Substitutions in a nanobody against a SpoU-type methyltransferase

The target is a tRNA/rRNA methyltransferase SpoU type domain-containing protein from Bacteria candidate phyla.

Target sequence: MHREVYLIVDRVRSLYNVGSLFRTADAFGVKKIYLCGYTGAPPRKEISKVALGAEKTVPWEKRGQTWKVVEELKAQGIYVVALENNMLDRSRRSLAGAPRQERRLKPAATIDSWHPKFPLALVVGNEVNGVSDGVLKRVDAVVEIPMLGQKESLNVSVAAGVALYVLRHGK

Starting nanobody, numbered sequentially along the chain: QVQLVESGGGLVQAGGSLRLSCAASGIDFDDYYMAWYRQDPGKQRALVARISTTGGTYYDDSVKGRFTISRDNAKNTVHLQMNSLKPEDTAVYYCNAVNFAYNLDYWGQGTQVTVSS

Predicted complex (target, then binder):
């Protein structure tokens, strides 16, 4: 059984996070990484320092607008899921003074109750703002990691690692 | 209330063709990805083809160029046109409907396809 997973990186600012995403992607058998928007791409020493060669083993390509990659993969019948933290709080901020925008947000499932179908693509987002609104409007589902402590979000590379582990080893 | 009913299976000689159909009821069909899976004896169900809500298609490598998935949203049906059939295509074929946003996942009871040498 082939459980193909793609990783779409939506405007990640830190080259060290990109390097970490490569290493995590290699560890969990990601088929290809799409580095979208202003996300930096190899070769860069900051990426290499953290990726430790994973940037040479995991296929990748640099792309412009993330939402176009989402649409292209969906046109290939690939299920696209956004990984988002604190979707309720982001939804409240996004909806301040903006009627009807809450009707456009996908319901978020927790990683624990998620029953993914393969092939799929996982979208990870900006360190501050998360997955862009244009992408969120186009994904098939949104998944979040439940937080039990005082912090409402995880570092993007840590969140990706948790999600990819569940995709590969969860039930 | 949700029902997925497969039809069109049967016995066919290698090189022949079959057209599978799946009629869906009890769901808002336009909101579902539709798929065909197949299960070989003693194995897990494997994806054969998937069609998105907007018509994007995915095929397992073993069937590309031979099988075509299509949907008719007006009739709430999904089809699998199977050409150039091989004995390796022998399996029970299952219709699957998924609404990914709400994690809803439905299956038909399956239809047998047997391809003889």
């Amino acid at each position: 059984m082939h459980r193909e997973v793609y990783l779409i990186v939506d405007r990640v600012r830190s080259l060290y996070n990109v390097g970490s995403l490569f290493r995590t992607a290699d560890a969990f058998g990601v088929k290809k990484i799409y580095l979208c928007g202003y996300t930096g791409a190899p070769p860069r020493k900051e990426i290499s320092k953290v990726a430790l060669g994973a940037e040479k083993t995991v296929p990748w390509e640099k792309r412009g607008q993330t939402w176009k990659v989402v649409e292209e993969l969906k046109a290939q019948g690939i299920y696209v899921v956004a990984l988002e933290n604190n979707m309720l709080d982001r939804s409240r901020r996004s909806l301040a003074g903006a009627p009807r925008q809450e009707r456009r947000l996908k319901p978020a499932a927790t990683i624990d109750s998620w029953h993914p179908k393969f092939p799929l693509a996982l979208v990870v987002g900006n360190e501050v703002n998360g997955v862009s609104d244009g992408v969120l409007k186009r994904v098939d589902a949104v998944v979040e990691i439940p937080m039990l402590g005082q912090k409402e979000s995880l570092n993007v590379s840590v969140a990706a690692g948790v999600a990819l582990y569940v995709l590969r080893h969860g039930k | 209330q949700v029902q997925l009913v497969e039809s069109g299976g049967g016995l066919v000689q290698a090189g022949g063709s079959l057209r599978l159909s799946c009629a869906a009821s009890g769901i808002d069909f336009d909101d579902y990805y539709m798929a065909w899976y197949r299960q070989d004896p003693g194995k897990q169900r494997a994806l054969v083809a998937r069609i998105s809500t907007t018509g994007g298609t995915y095929y397992d490598d073993s069937v590309k160029g031979r099988f075509t998935i299509s949907r008719d949203n007006a009739k709430n049906t999904v089809h699998l046109q199977m050409n150039s059939l091989k004995p390796e295509d022998t399996a029970v074929y299952y219709c699957n409907a998924v609404n990914f946003a709400y994690n809803l996942d439905y299956w038909g009871q399956g239809t047998q396809v047997t391809v003889s040498s």

Nothing here is measured: all structures and effects on binding are computed predictions.

Trial 1 changes the nanobody's Gly56 to Pro and Tyr58 to Phe, both in CDR2. Gly56 grazes target residues Lys74 to Gly77, while Tyr58 hydrogen-bonds to the target's Glu4 and rests against Gly77 and Pro119. The pair is predicted to destabilize the complex severely. No reliable pose emerges; proline may distort the loop, but the missing hydroxyl could also matter.

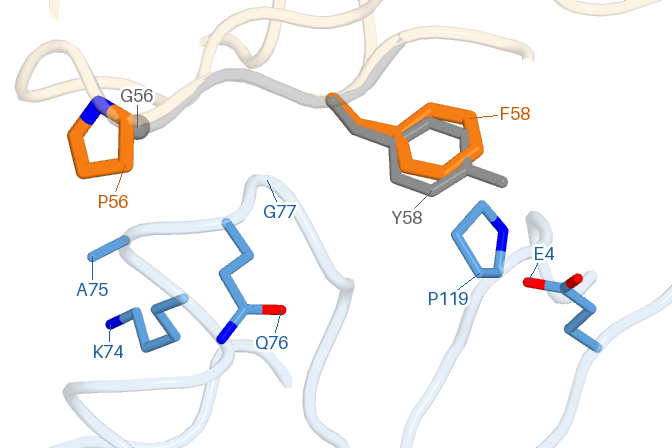
Gly56 to Pro and Tyr58 to Phe near target Glu4, Gly77 and Pro119, with old side chains gray, new ones orange and target residues blue. The close-ups each come from a single predicted structure, whose polar contacts are dashed; the text counts only contacts that most of the models share.

Trial 2 changes Phe100 to Ala in CDR3, where the phenyl ring lies against the target's Tyr79. The variant is predicted to bind much more tightly and becomes the running best. Ala100 packs against target Asp140 and makes a backbone hydrogen bond to Trp114, which the nanobody's Asn103 now also touches. The smaller side chain probably lets the loop settle closer.

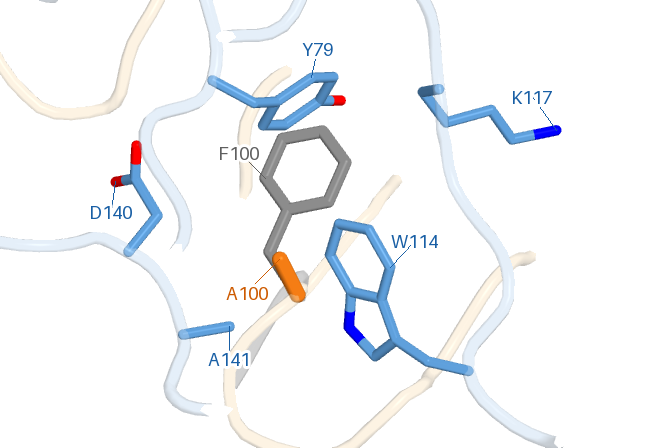
Phe100 to Ala with target Tyr79, Trp114 and Asp140.

Trial 3 combines Tyr58 to Phe with Tyr102 to Arg in CDR3. In the running best, Tyr58 touches the target's Gly77 and Pro119, without the Glu4 hydrogen bond, and Tyr102 touches Pro107. The variant outperforms in silico, and both substitutions are carried forward. Phe58 keeps the ring contacts and adds target His2, Arg102 finds no lasting partner, and Ala100 gains contact with target Tyr79. Neither substitution can be credited alone, but the tolerance for Phe58 makes proline the likelier problem in trial 1.

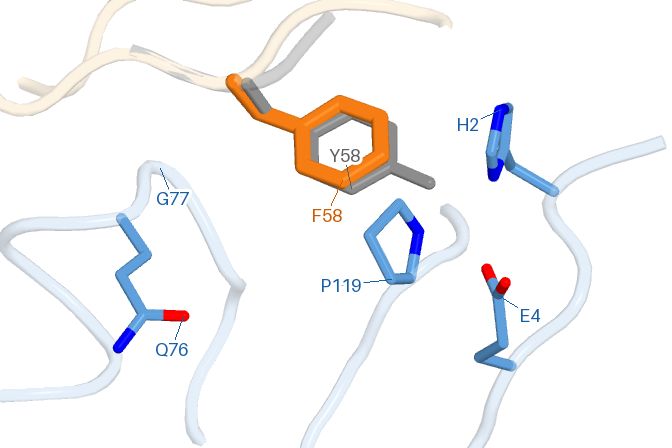
Tyr58 to Phe with target His2, Gly77 and Pro119.

Trial 4 changes Tyr33 to Thr in CDR1 and Arg50 to Phe in CDR2. Both touch the target's Tyr79; Tyr33 also packs against and hydrogen-bonds to Asp140, and Arg50 hydrogen-bonds to the backbone of Gly77, Phe118 and Pro119. Predicted binding is far weaker than for the running best. The model cannot place the variant with confidence, plausibly because threonine lacks tyrosine's reach and phenylalanine cannot donate hydrogen bonds to backbone carbonyls.

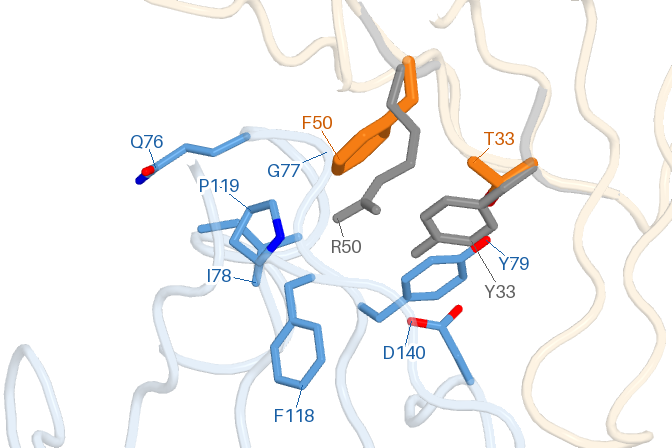
Tyr33 to Thr and Arg50 to Phe with target Gly77, Tyr79, Phe118, Pro119 and Asp140.

Trial 5 changes Ala101 to Trp in CDR3. Ala101 forms a backbone-to-backbone hydrogen bond with the target's Asp140. This substitution underperforms badly in silico. No dependable pose results, suggesting that an indole ring does not fit where the two main chains meet.

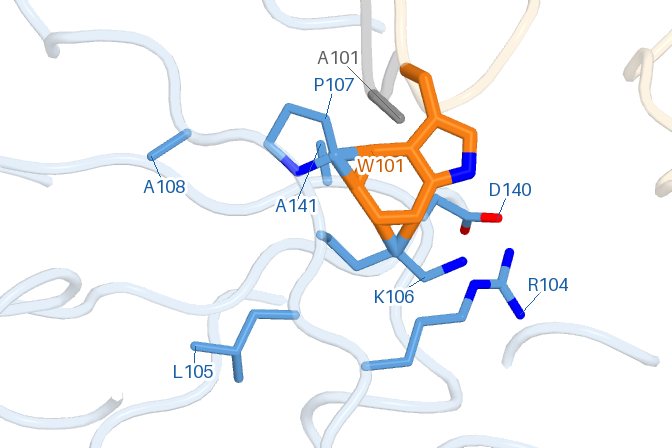
Ala101 to Trp with target Pro107, Ala108, Asp140 and Ala141.

Trial 6 changes Val98 to Ile, lengthening a CDR3 side chain that sits against the target's Tyr79 and Lys117. The variant is predicted to bind much more weakly. Ile98 keeps both contacts, and the nanobody's Asp105 gains packing against Lys117, so the contacts do not explain the loss. Crowding by the extra carbon is one possibility.

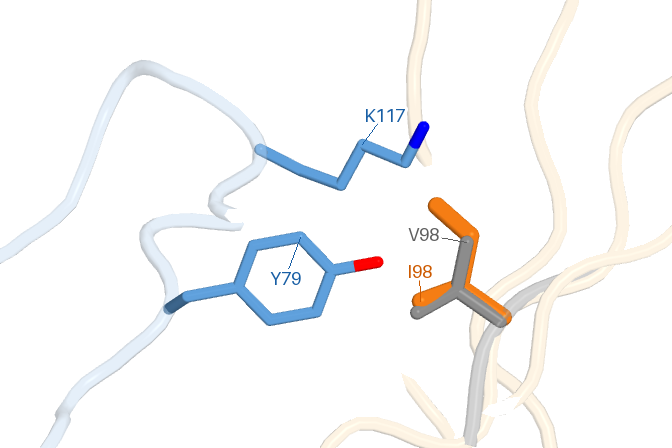
Val98 to Ile with target Tyr79 and Lys117.

Trial 7 pairs Phe58 to Ser with Ala100 to Phe. Phe58 touches the target's His2, Gly77 and Pro119; Ala100 touches Tyr79 and Asp140 and has its backbone bond to Trp114. Together they are predicted to destabilize the complex greatly. The pose becomes uncertain. Restoring Phe100 probably undoes the gain of trial 2, and serine offers little surface in place of the ring at 58.

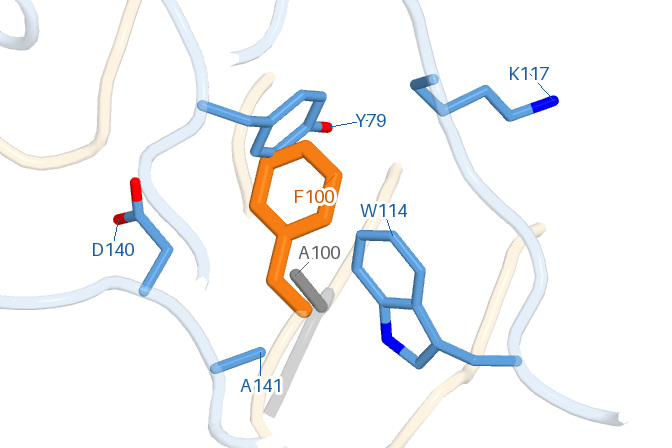
Ala100 to Phe with target Tyr79, Trp114 and Asp140.

Trial 8 changes Ala101 to Val, at the residue whose backbone pairs with the target's Asp140. In silico, it underperforms the running best by a wide margin. Again there is no trustworthy pose. With valine failing as tryptophan does, the position seems to have little room beyond a methyl group.

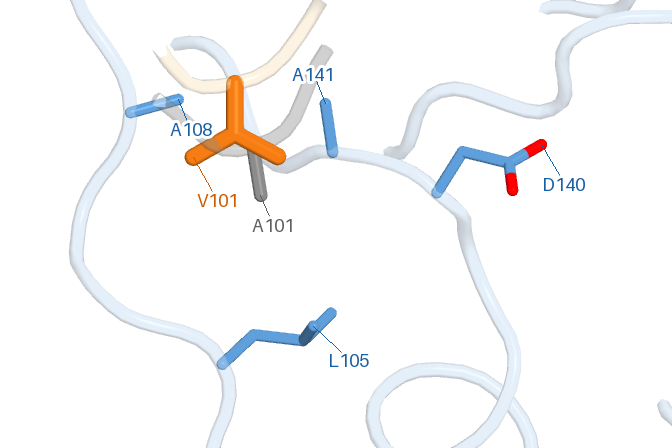
Ala101 to Val with target Leu105, Ala108, Asp140 and Ala141.

Trial 9 changes Ser52 to Gly in CDR2, where the serine only brushes the target's Lys74. Binding is predicted to be much weaker. Gly52 has no persistent target contact, and Asn103 in CDR3 loses its packing against target His115. These small differences hardly account for the result; glycine may leave CDR2 too flexible.

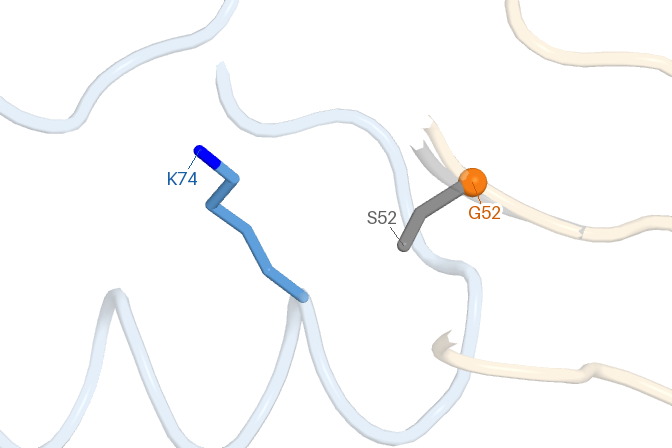
Ser52 to Gly with target Lys74.

Trial 10 changes Asn96 to Asp and Val98 to Ala in CDR3. Asn96 has no consistent contact with the target, while Val98 lies against Tyr79 and Lys117. The pair is predicted to stabilize the complex, and this variant becomes the running best. Asp96 forms a salt bridge with target Lys117, which the nanobody's Asp105 also engages, and Ala98 only skims its two neighbors. A second carboxylate should suit the positive lysine, and alanine may make room for it, though their contributions cannot be separated.

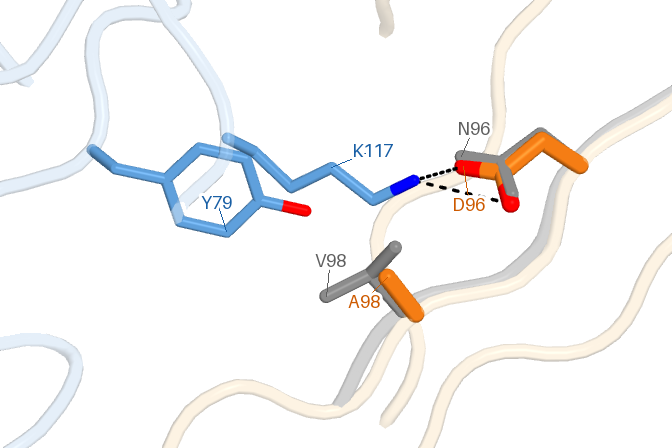
Asn96 to Asp and Val98 to Ala with target Tyr79 and Lys117.

Trial 11 changes Tyr33 to Lys and, in CDR2, Thr57 to Arg. Tyr33 engages the target's Tyr79 and Asp140, and Thr57 makes a backbone-to-backbone hydrogen bond with Ala75 in a target helix. The variant underperforms heavily in silico. It has no credible pose. Lysine could in principle pair with Asp140 but lacks the ring, and Arg57 may be unwelcome near target Lys74.

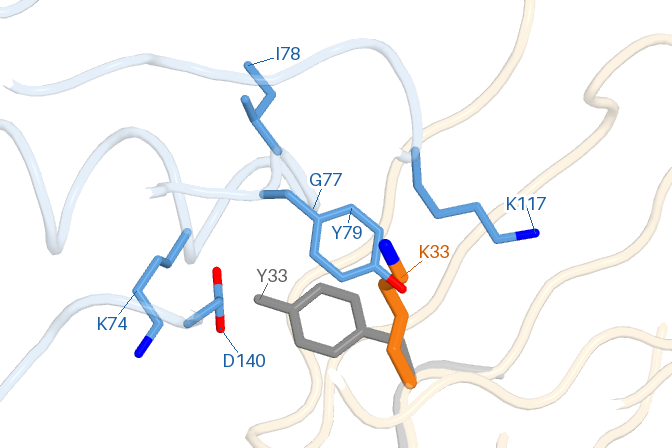
Tyr33 to Lys with target Lys74, Tyr79 and Asp140.

Trial 12 changes Gly56 to Asn and Thr57 to Leu. Gly56 lightly touches the target's Lys74, Ala75 and Gly77, and Thr57 holds the backbone bond to Ala75. A large destabilization of the complex is predicted. The model settles on no clear pose. Either substitution might disturb the close approach of CDR2 to the end of the helix.

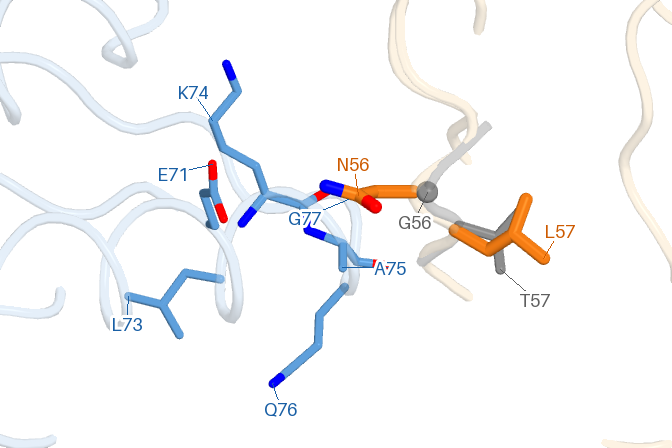
Gly56 to Asn and Thr57 to Leu with target Lys74, Ala75, Gln76 and Gly77.

Trial 13 combines Ala100 to Arg with Asp105 to Ser in CDR3. Ala100 contacts the target's Tyr79, Trp114 and Asp140, while Asp105 packs against Lys117 and forms a salt bridge with it. The variant is predicted to bind far more weakly. Its placement is unreliable. Arginine returns bulk to a position that appears to prefer little, and serine removes a charge partner for Lys117; either could be responsible.

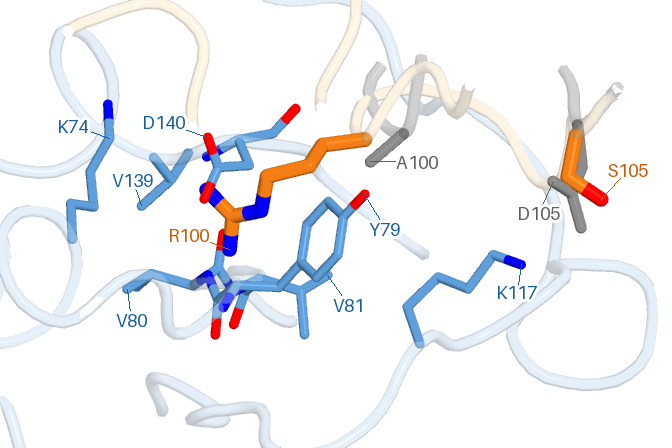
Ala100 to Arg and Asp105 to Ser with target Tyr79, Lys117 and Asp140.

Trial 14 changes Tyr33 to Ile, replacing the ring that lies against the target's Tyr79 and Asp140 and the hydroxyl that bonds to Asp140. It is predicted to destabilize the complex strongly. Ile33 still touches Tyr79 but loses Asp140, and the backbone bond between nanobody Thr57 and target Ala75 disappears. Hydrophobic contact alone seems insufficient here.

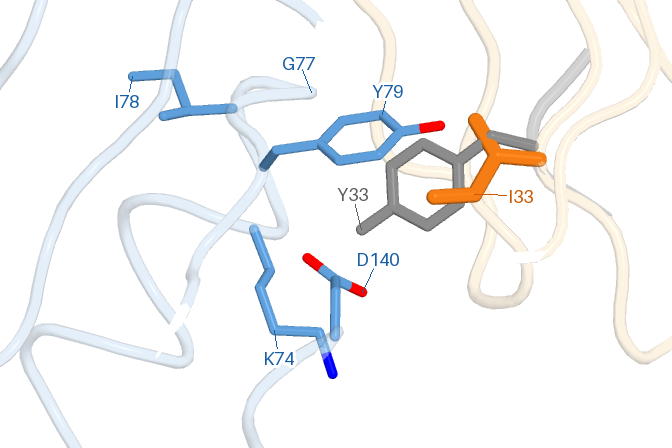
Tyr33 to Ile with target Tyr79 and Asp140.

Trial 15 changes Tyr33 to Gln, at the same contact with the target's Tyr79 and Asp140. The result is a steep drop in predicted binding. No convincing pose is found, although glutamine can donate hydrogen bonds. Taken with isoleucine, this suggests that the site needs both tyrosine's flat ring and its polar tip.

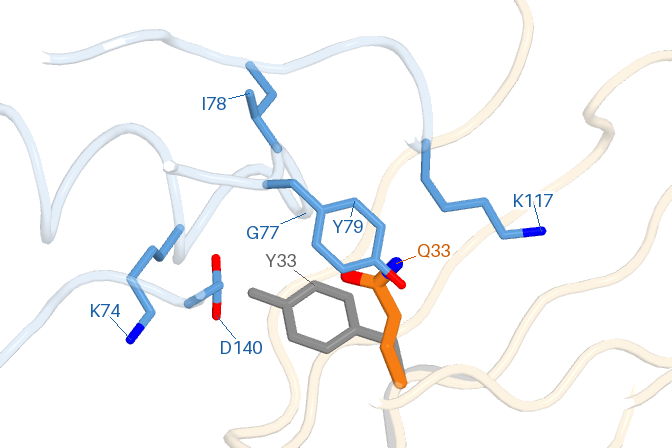
Tyr33 to Gln with target Tyr79 and Asp140.

Trial 16 changes Phe58 to Arg and Ala101 to Met. Phe58 rests on the target's Gly77 and Pro119, and Ala101 shares its backbone bond with Asp140. The pair greatly underperforms in silico. The pose is again undetermined. Methionine fits the pattern of larger residues failing at 101, so the effect of Arg58 remains unclear.

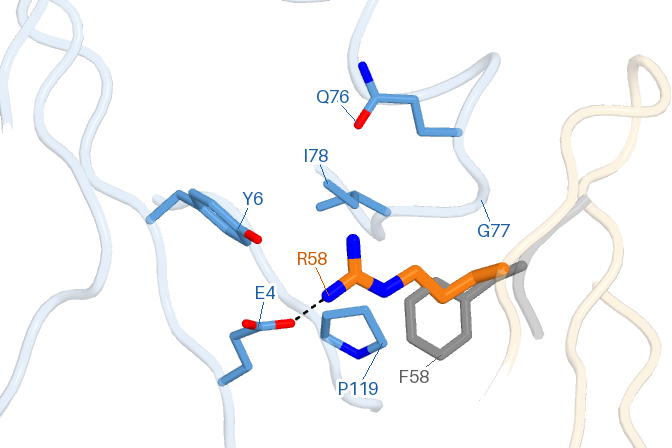
Phe58 to Arg with target Glu4, Gly77 and Pro119.

The best design overall comes from trial 10 and carries Tyr58 to Phe, Asn96 to Asp, Val98 to Ala, Phe100 to Ala and Tyr102 to Arg. It is predicted to bind much more tightly than the starting nanobody, with a confidently modelled interface.

Final sequence: QVQLVESGGGLVQAGGSLRLSCAASGIDFDDYYMAWYRQDPGKQRALVARISTTGGTFYDDSVKGRFTISRDNAKNTVHLQMNSLKPEDTAVYYCDAANAARNLDYWGQGTQVTVSS

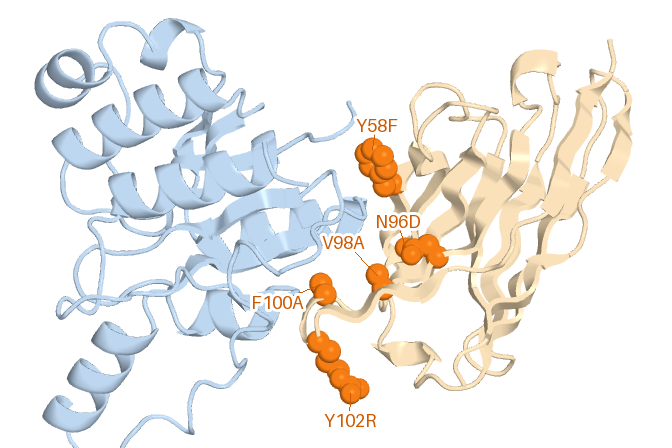
The whole final complex, with the target pale blue, the nanobody pale orange and side chains that differ from the start as orange spheres.

Against this target, the predictions favor a compact CDR3. Alanine at nanobody positions 100 and 101 accompanies backbone hydrogen bonds to target Trp114 and Asp140, while Asn103 bonds to Ser113 and His115 and packs against Trp114. Target Lys117 is best served by aspartates at 96 and 105, with a small residue at 98.

In the other loops, the predictions favor tyrosine at 33, spanning target Tyr79 and Asp140. They also favor keeping Arg50 for the target backbone at Gly77, Phe118 and Pro119, an aromatic ring at 58 over Gly77 and Pro119, and Gly56 and Thr57 beside Ala75, although these positions change only in paired substitutions. They disfavor added bulk at 98, 100 or 101, non-aromatic replacements for Tyr33, and glycine in place of Ser52.